# Designing a minibinder for a MaoC-like protein

The target is a MaoC-like domain-containing protein from Pseudomonadota. Its site consists mainly of strands and loops, mixing nonpolar and charged side chains.

Target sequence: METNQEIVNSIPIDELRIGMYATYSQTITDTDIKAFAGISGDHNPVHVSEEYAQQSRFKKRIAHGLISASFFSQLFGTRLPGQGCVYASQSLQFKRPVYLGDTVTAKVQIISIDIKRRIVLFSTICTVRNKIVISGEAEIFIP

Starting binder: VDKEIKEFLKNLNKAALKLAEYYLENGGEAYFEYDEEDDEYYLVIKTKDGEKIYYSSDDGNFPD

Co-folded model of the target and the binder:
């Protein structure tokens, strides 16, 4: 059984409403970056080498943008709509870097519902200090 | 100012506009704010609980 009581069964599509949202926050650590480098194969030194990053335009190590975007998947599958939905599509724009030690807040929010196609369109954003670092949209299919 | 707002709106993500409309109808605020440090306009969405989120236009993506 999941240890997180926030995991829910999929909310029926006719109970979903525009404006419904879920959020998740995580401070990005060195361990997070190295784990993602390992599973993704993305060992670009701007992420994993402090010395290299200091010479870059970013001046500090930055997290892989997809770490922050991965939080949308967690939100869809465990919170809104919950278990059983299908993550059908995702657009992403990377607006600002996320630095090691930043706290990222992911928010998924319903902006339209197509009952006939059973597709829910979400705004998907990540913020750091309330400014967007990622924007995008996701289509979620609800069987 | 009016011209700058129109250009900002033209490039603003449609999802952000839909959310602004939603919050204006549901006890929140939505307004434009110029940030001198970023040299950028933001659409600021403020929920009734006081949380603020700053939306930039689709221009000025990831720093070069």
């Amino acid at each position: 059984m999941e240890t997180n009581q926030e995991i829910v069964n999929s909310i029926p599509i006719d109970e979903l409403r525009i404006g419904m949202y879920a959020t998740y926050s995580q401070t990005i650590t060195d361990t997070d970056i190295k784990a993602f480098a390992g599973i993704s194969g993305d060992h670009n030194p701007v992420h994993v080498s402090e010395e290299y990053a200091q010479q870059s335009r970013f001046k500090k190590r930055i997290a892989h943008g997809l770490i922050s975007a991965s939080f949308f998947s967690q939100l869809f599958g465990t919170r809104l709509p919950g278990q059983g939905c299908v993550y059908a599509s995702q657009s992403l724009q990377f607006k600002r870097p996320v630095y090691l030690g930043d706290t990222v807040t992911a928010k998924v929010q319903i902006i339209s519902i197509d009952i006939k196609r059973r597709i829910v369109l979400f705004s998907t954003i990540c913020t750091v200090r309330n400014k967007i670092v990622i924007s995008g949209e996701a289509e979620i299919f609800i069987p | 100012v009016d011209k700058e707002i129109k250009e900002f709106l033209k490039n603003l993500n449609k999802a952000a506009l839909k959310l602004a409309e939603y919050y204006l109808e549901n006890g929140g605020e939505a307004y434009f704010e110029y940030d001198e440090e970023d040299d950028e306009y933001y659409l600021v969405i403020k929920t009734k609980d006081g949380e603020k989120i700053y939306y930039s236009s689709d221009d000025g993506n990831f720093p070069d």

All structures and binding outcomes here are computed, not measured. Each mutant is compared with the reference, the best design so far. The first reference is the starting binder, which cannot be placed reliably on the target.

## 1. Aspartate 64 to glutamine

Problem: What happens when the binder's last side chain loses its charge?

Solution: Predicted affinity increases greatly, and this mutant becomes the reference. The binder now settles into a pose, but its Gln64 makes no lasting target contact, so the contacts leave the gain unexplained.

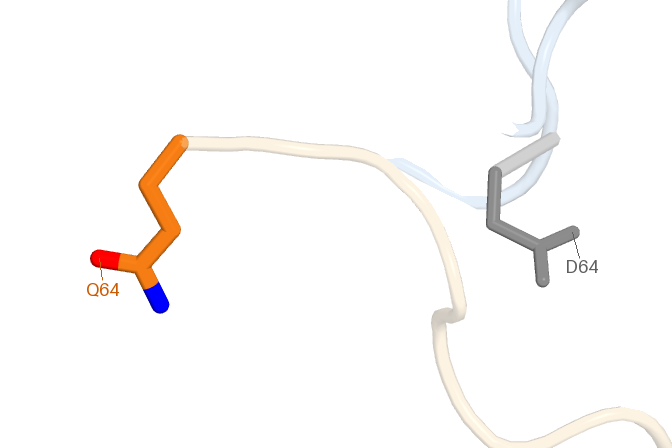
Aspartate 64 to glutamine, with the old binder overlaid on the new pose: old side chains are gray, new ones orange and target residues blue, though none is near enough here. These views use one predicted model apiece and draw its polar contacts as dashes; the text follows the consensus of the predictions, so the two can differ.

## 2. Asparagine 61 to isoleucine

Problem: Does this binder loop position suit a nonpolar side chain?

Solution: The mutant is predicted to bind far more weakly, so asparagine stays. Asn61 only grazes target Lys95, which hardly explains why isoleucine leaves no reliable pose.

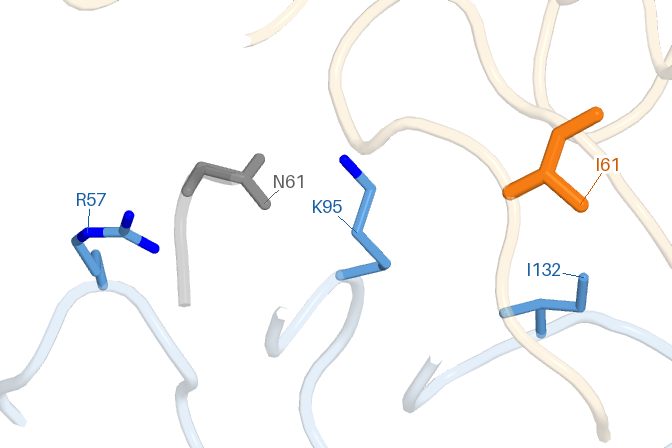
Asparagine 61 to isoleucine, overlaid on the earlier pose near target Arg57, Lys95 and Ile132.

## 3. Phenylalanine 62 to arginine

Problem: Can a positive charge replace the loop's aromatic ring?

Solution: Predicted affinity decreases sharply, and phenylalanine remains. The ring rests against target Arg96 and Pro97, whereas the mutant has no dependable placement. Lost packing and repulsion from Arg96 are plausible causes.

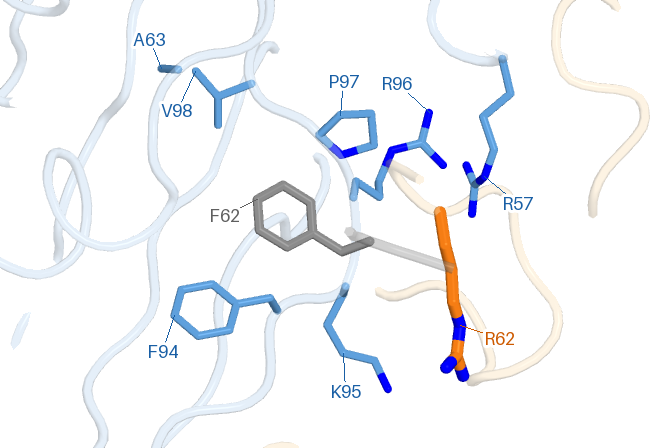
Phenylalanine 62 to arginine, overlaid on the earlier pose near target Phe94, Lys95, Arg96 and Pro97.

## 4. Lysine 18 to arginine

Problem: Does the kind of positive side chain matter in the binder's second helix?

Solution: The mutant is predicted to bind more tightly, and arginine is carried forward. It keeps lysine's salt bridge to target Glu137 and packing against Ile111, and also reaches Leu121. Binder Tyr22 now meets target Ile111 too. The broader packing probably helps.

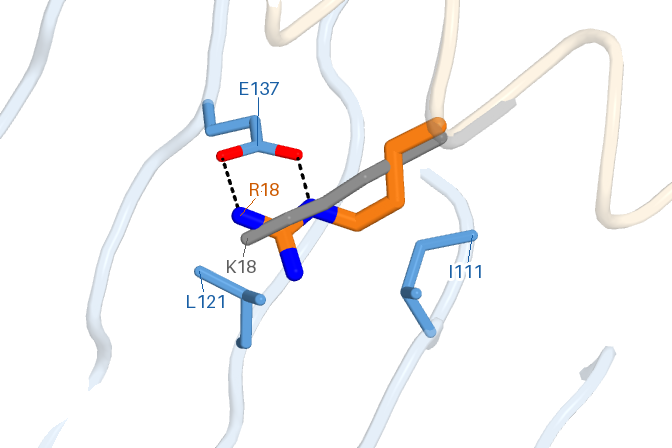
Lysine 18 to arginine, beside target Ile111, Leu121 and Glu137.

## 5. Leucine 19 to valine

Problem: What does shortening the next helix residue do?

Solution: Predicted affinity decreases greatly, so leucine stays. Leu19 lies against target Ser123 and Ile125; with valine, the pose becomes uncertain. Valine's shorter reach and lower helix propensity may both contribute.

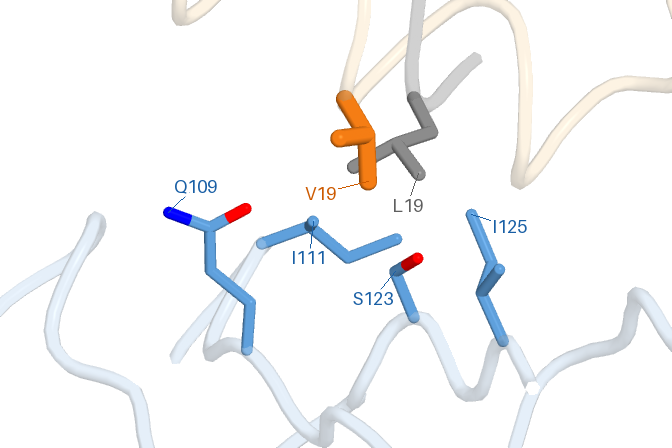
Leucine 19 to valine, near target Ile111, Ser123 and Ile125.

## 6. Tyrosine 22 to phenylalanine

Problem: How much does this helix residue's hydroxyl matter?

Solution: Predicted affinity is about unchanged, and the reference keeps tyrosine. Both rings touch target Ile18, Gly19 and Ile111, suggesting that the hydroxyl adds little.

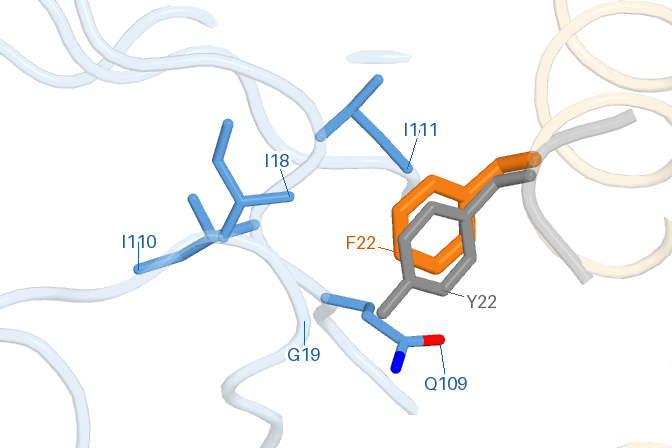
Tyrosine 22 to phenylalanine, beside target Ile18, Gly19 and Ile111.

## 7. Isoleucine 53 to tryptophan

Problem: How does a large ring fare on the binder's third strand?

Solution: The mutant is predicted to bind much more weakly and is dropped. Isoleucine contacts target Ile125 and Ile132; tryptophan keeps only Ile132. Binder Phe62 gains target Phe94, while binder Tyr22 loses target Ile111, suggesting that the bulk shifts the interface.

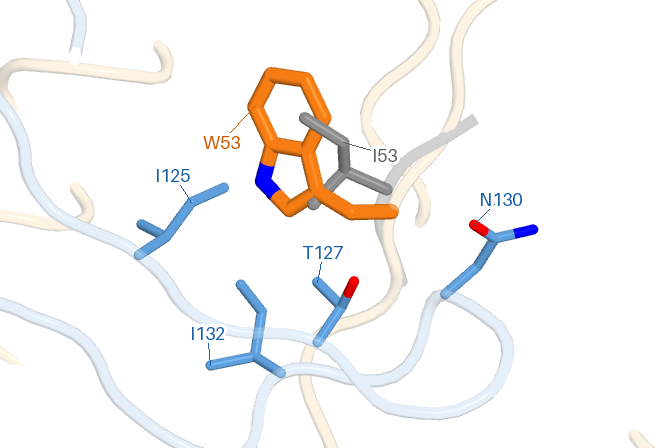
Isoleucine 53 to tryptophan, near target Ile125 and Ile132.

## 8. Tyrosine 23 to asparagine

Problem: Can a small amide stand in for this helix tyrosine?

Solution: Predicted affinity decreases, so tyrosine remains. Tyr23 hydrogen-bonds to target Lys107 and Gln109 and leans on the latter. Asparagine, perhaps too short, holds no persistent contact, and binder Tyr22 loses target Ile111.

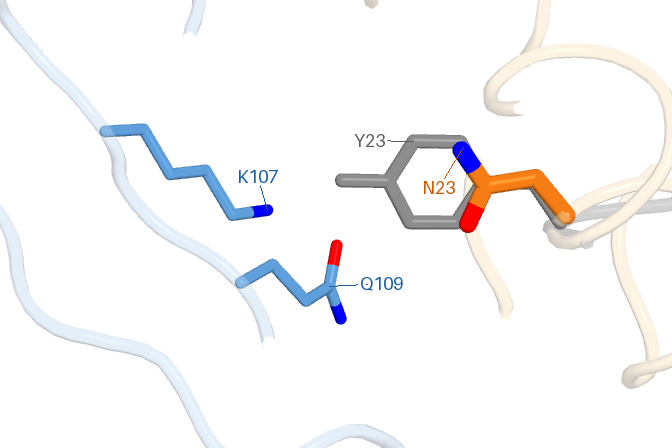
Tyrosine 23 to asparagine, with target Lys107 and Gln109.

## 9. Glutamine 64 to glutamate

Problem: What if the last residue keeps its shape but gains a charge?

Solution: A large decrease in predicted affinity follows, and glutamine stays. In the current reference, Gln64 hydrogen-bonds to the backbone of target Gly65 and touches Gly65 and Phe94. Glutamate yields no trustworthy pose, as with the original aspartate, so a negative side chain seems unwelcome here.

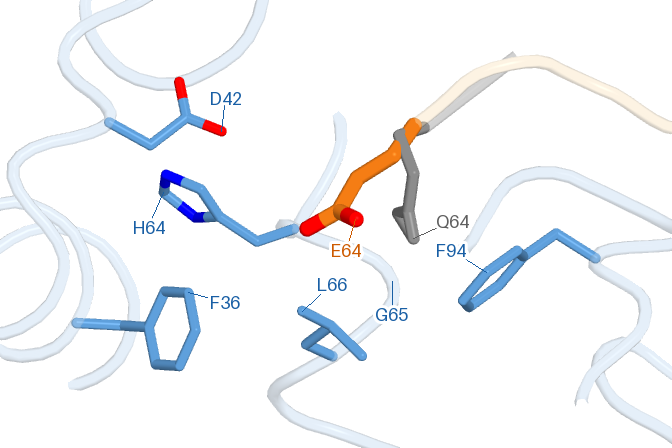
Glutamine 64 to glutamate, near target Asp42, Gly65 and Phe94.

## 10. Alanine 15 to asparagine

Problem: What does a polar group bring to this helix position?

Solution: The mutant is predicted to bind more weakly, so alanine stays. Both residues sit against target Gly136 and Glu137. Asparagine adds hydrogen bonds to target Ser91 and Gln93, but binder Asn13 loses its bond to target Ser135. New hydrogen bonds need not bring a net gain.

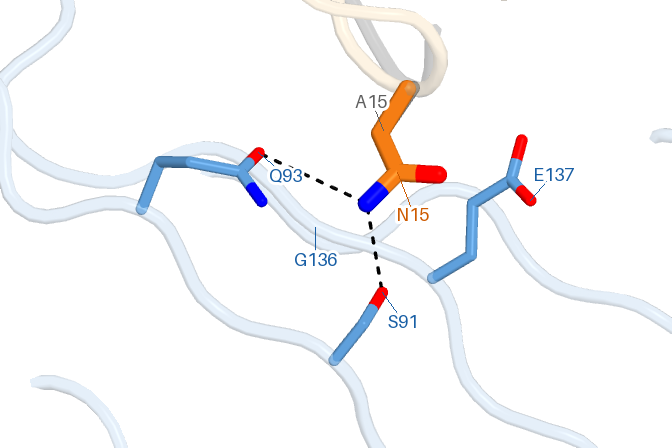
Alanine 15 to asparagine, with target Ser91, Gln93, Gly136 and Glu137.

## 11. Tyrosine 23 to aspartate

Problem: How does a short acid compare with tyrosine?

Solution: Predicted affinity holds roughly level, and the reference stands. Aspartate gives up both hydrogen bonds and merely brushes target Gln109, while binder Tyr42 loses its packing against target Arg96. Longer-range attraction to target Lys107, which asparagine lacks, might compensate.

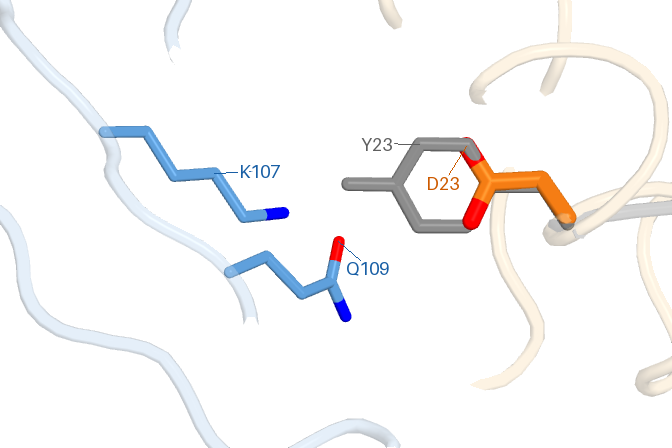
Tyrosine 23 to aspartate, with target Lys107 and Gln109.

## 12. Leucine 19 to histidine

Problem: Can a polar ring take leucine's place?

Solution: Predicted affinity decreases steeply, and leucine is retained. Histidine keeps target Ile125 but loses Ser123. Binder Arg18 loses target Leu121, and binder Tyr22 trades target Ile18 and Ile111 for Gln109. A new salt bridge from binder Asp58 to target Lys95 apparently cannot offset the disturbed packing.

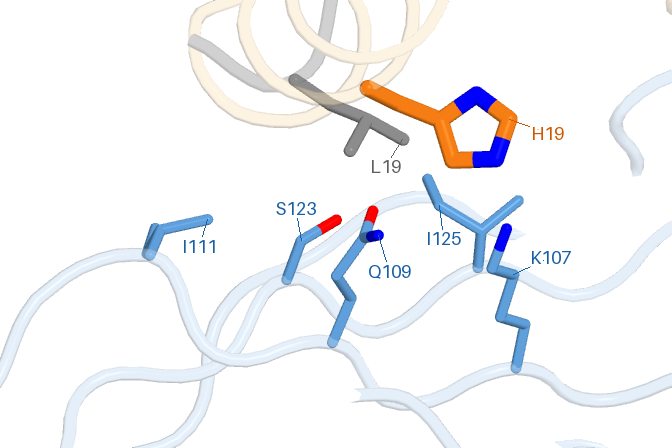
Leucine 19 to histidine, near target Gln109, Ile111, Ser123 and Ile125.

## 13. Arginine 18 to histidine

Problem: What does the same ring do one position earlier?

Solution: The mutant is predicted to bind about as tightly, and arginine stays. Histidine still touches target Ile111 and Glu137, loses Leu121, and replaces the salt bridge with a hydrogen bond. Binder Tyr22 loses target Ile111, but binder Asp58 pairs with target Lys95, possibly balancing the losses.

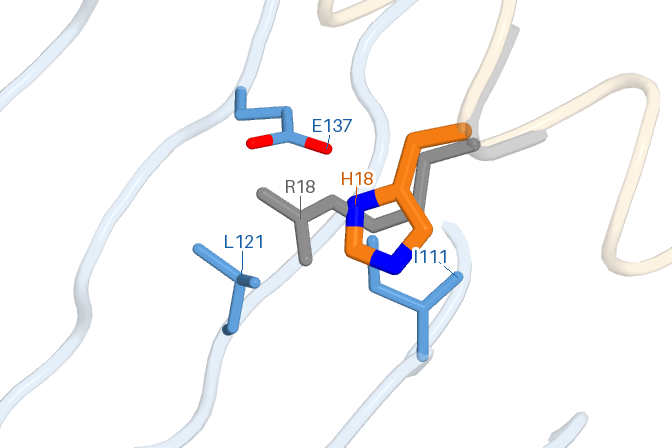
Arginine 18 to histidine, beside target Ile111, Leu121 and Glu137.

## 14. Alanine 15 to lysine

Problem: Does a positive side chain suit this spot in the helix?

Solution: The mutant is predicted to bind far more weakly and is set aside. Alanine fits against target Gly136 and Glu137; lysine leaves the pose unresolved despite the nearby opposite charge. The contacts do not reveal why.

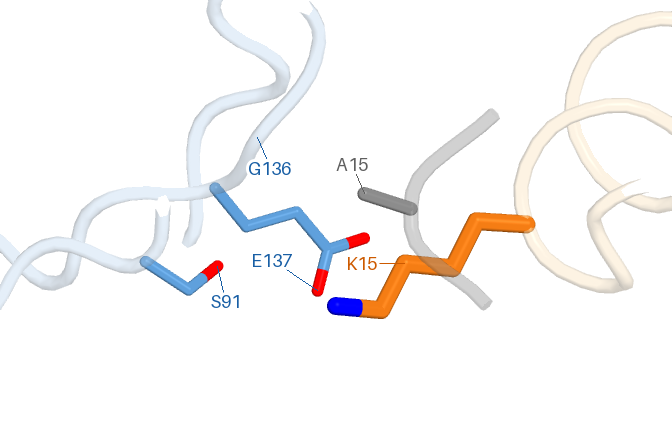
Alanine 15 to lysine, overlaid on the earlier pose near target Ser91, Gly136 and Glu137.

## 15. Glutamate 51 to methionine

Problem: What happens when an acid on the third strand turns nonpolar?

Solution: Predicted affinity decreases greatly, so glutamate remains. Glu51 forms a salt bridge with target Lys107. Methionine cannot, which may be why this mutant has no convincing placement.

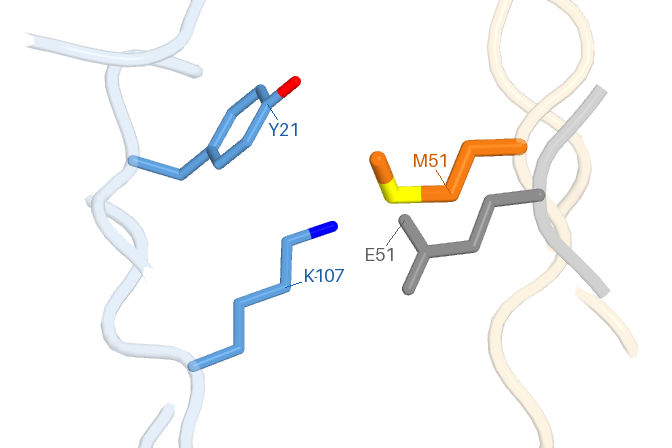
Glutamate 51 to methionine, near target Tyr21 and Lys107.

## 16. Alanine 15 to glutamate

Problem: How does a negative charge fare in alanine's place?

Solution: Predicted affinity scarcely moves, and alanine is kept. Glutamate preserves the packing against target Gly136 and Glu137 and hydrogen-bonds to Ser91. That gain may be cancelled by repulsion from Glu137 and by binder Tyr22 losing target Ile111. Size alone therefore cannot explain this position.

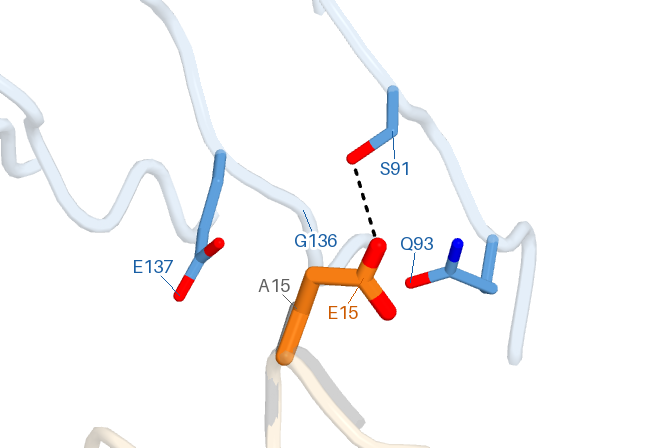
Alanine 15 to glutamate, with target Ser91, Gln93, Gly136 and Glu137.

## 17. Asparagine 13 to aspartate

Problem: What if a loop amide before the second helix becomes an acid?

Solution: Predicted affinity increases, and the mutation is kept. Aspartate retains the contact with target Gln93 and the hydrogen bond to Ser135. It adds packing and a salt bridge with target Lys95, the likely source of the gain.

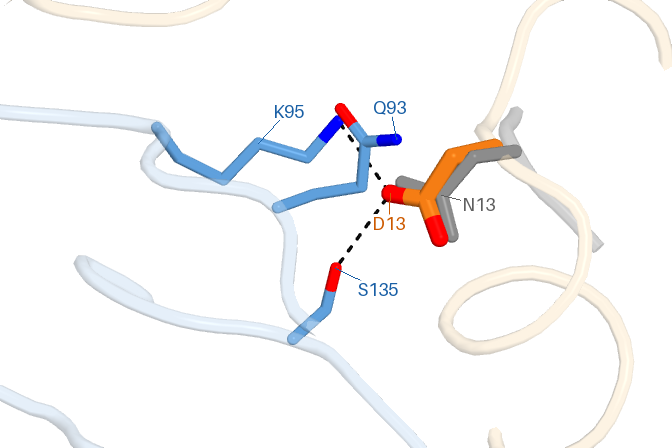
Asparagine 13 to aspartate, beside target Gln93, Lys95 and Ser135.

## What the target wants

The best design combines aspartate 64 to glutamine, lysine 18 to arginine and asparagine 13 to aspartate. It has a confident modelled interface and is predicted to bind far more tightly than the start.

Final binder: VDKEIKEFLKNLDKAALRLAEYYLENGGEAYFEYDEEDDEYYLVIKTKDGEKIYYSSDDGNFPQ

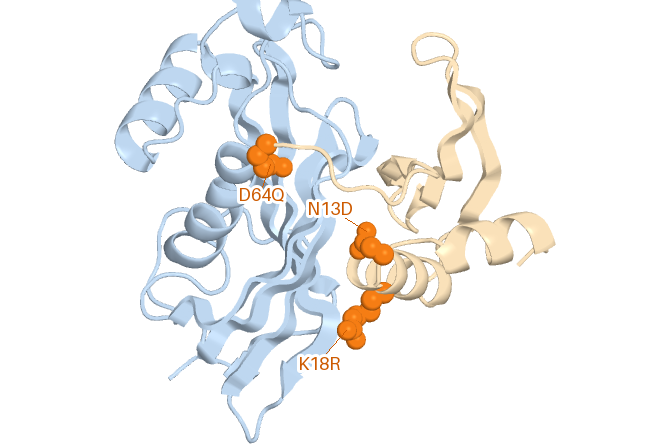
The final complex, with the target pale blue, the binder pale orange and the mutated side chains as orange spheres.

On the binder's helix, the predictions favor leucine at 19 against target Ile125, arginine at 18 beside target Glu137, and an aromatic ring at 22. Alanine or glutamate serves at 15, tyrosine or aspartate at 23, and histidine is tolerated at 18.

In the loops, they favor aspartate at 13 facing target Lys95, asparagine at 61, phenylalanine at 62 and neutral glutamine at 64. On the strands, they favor glutamate at 51 for target Lys107 and isoleucine at 53 for target Ile125 and Ile132. Though untested by mutation, binder Asp35, Asp38 and Glu40 pair with target Arg96 or Lys131, and binder Tyr54 makes backbone hydrogen bonds to target Asn130 and Ile132.

The predictions disfavor acids at 64, valine or histidine at 19, tryptophan at 53, asparagine at 15 or 23, positive charge at 15 or 62, and nonpolar replacements at 51 or 61. Overall, they favor closely fitted nonpolar packing bordered by complementary charges.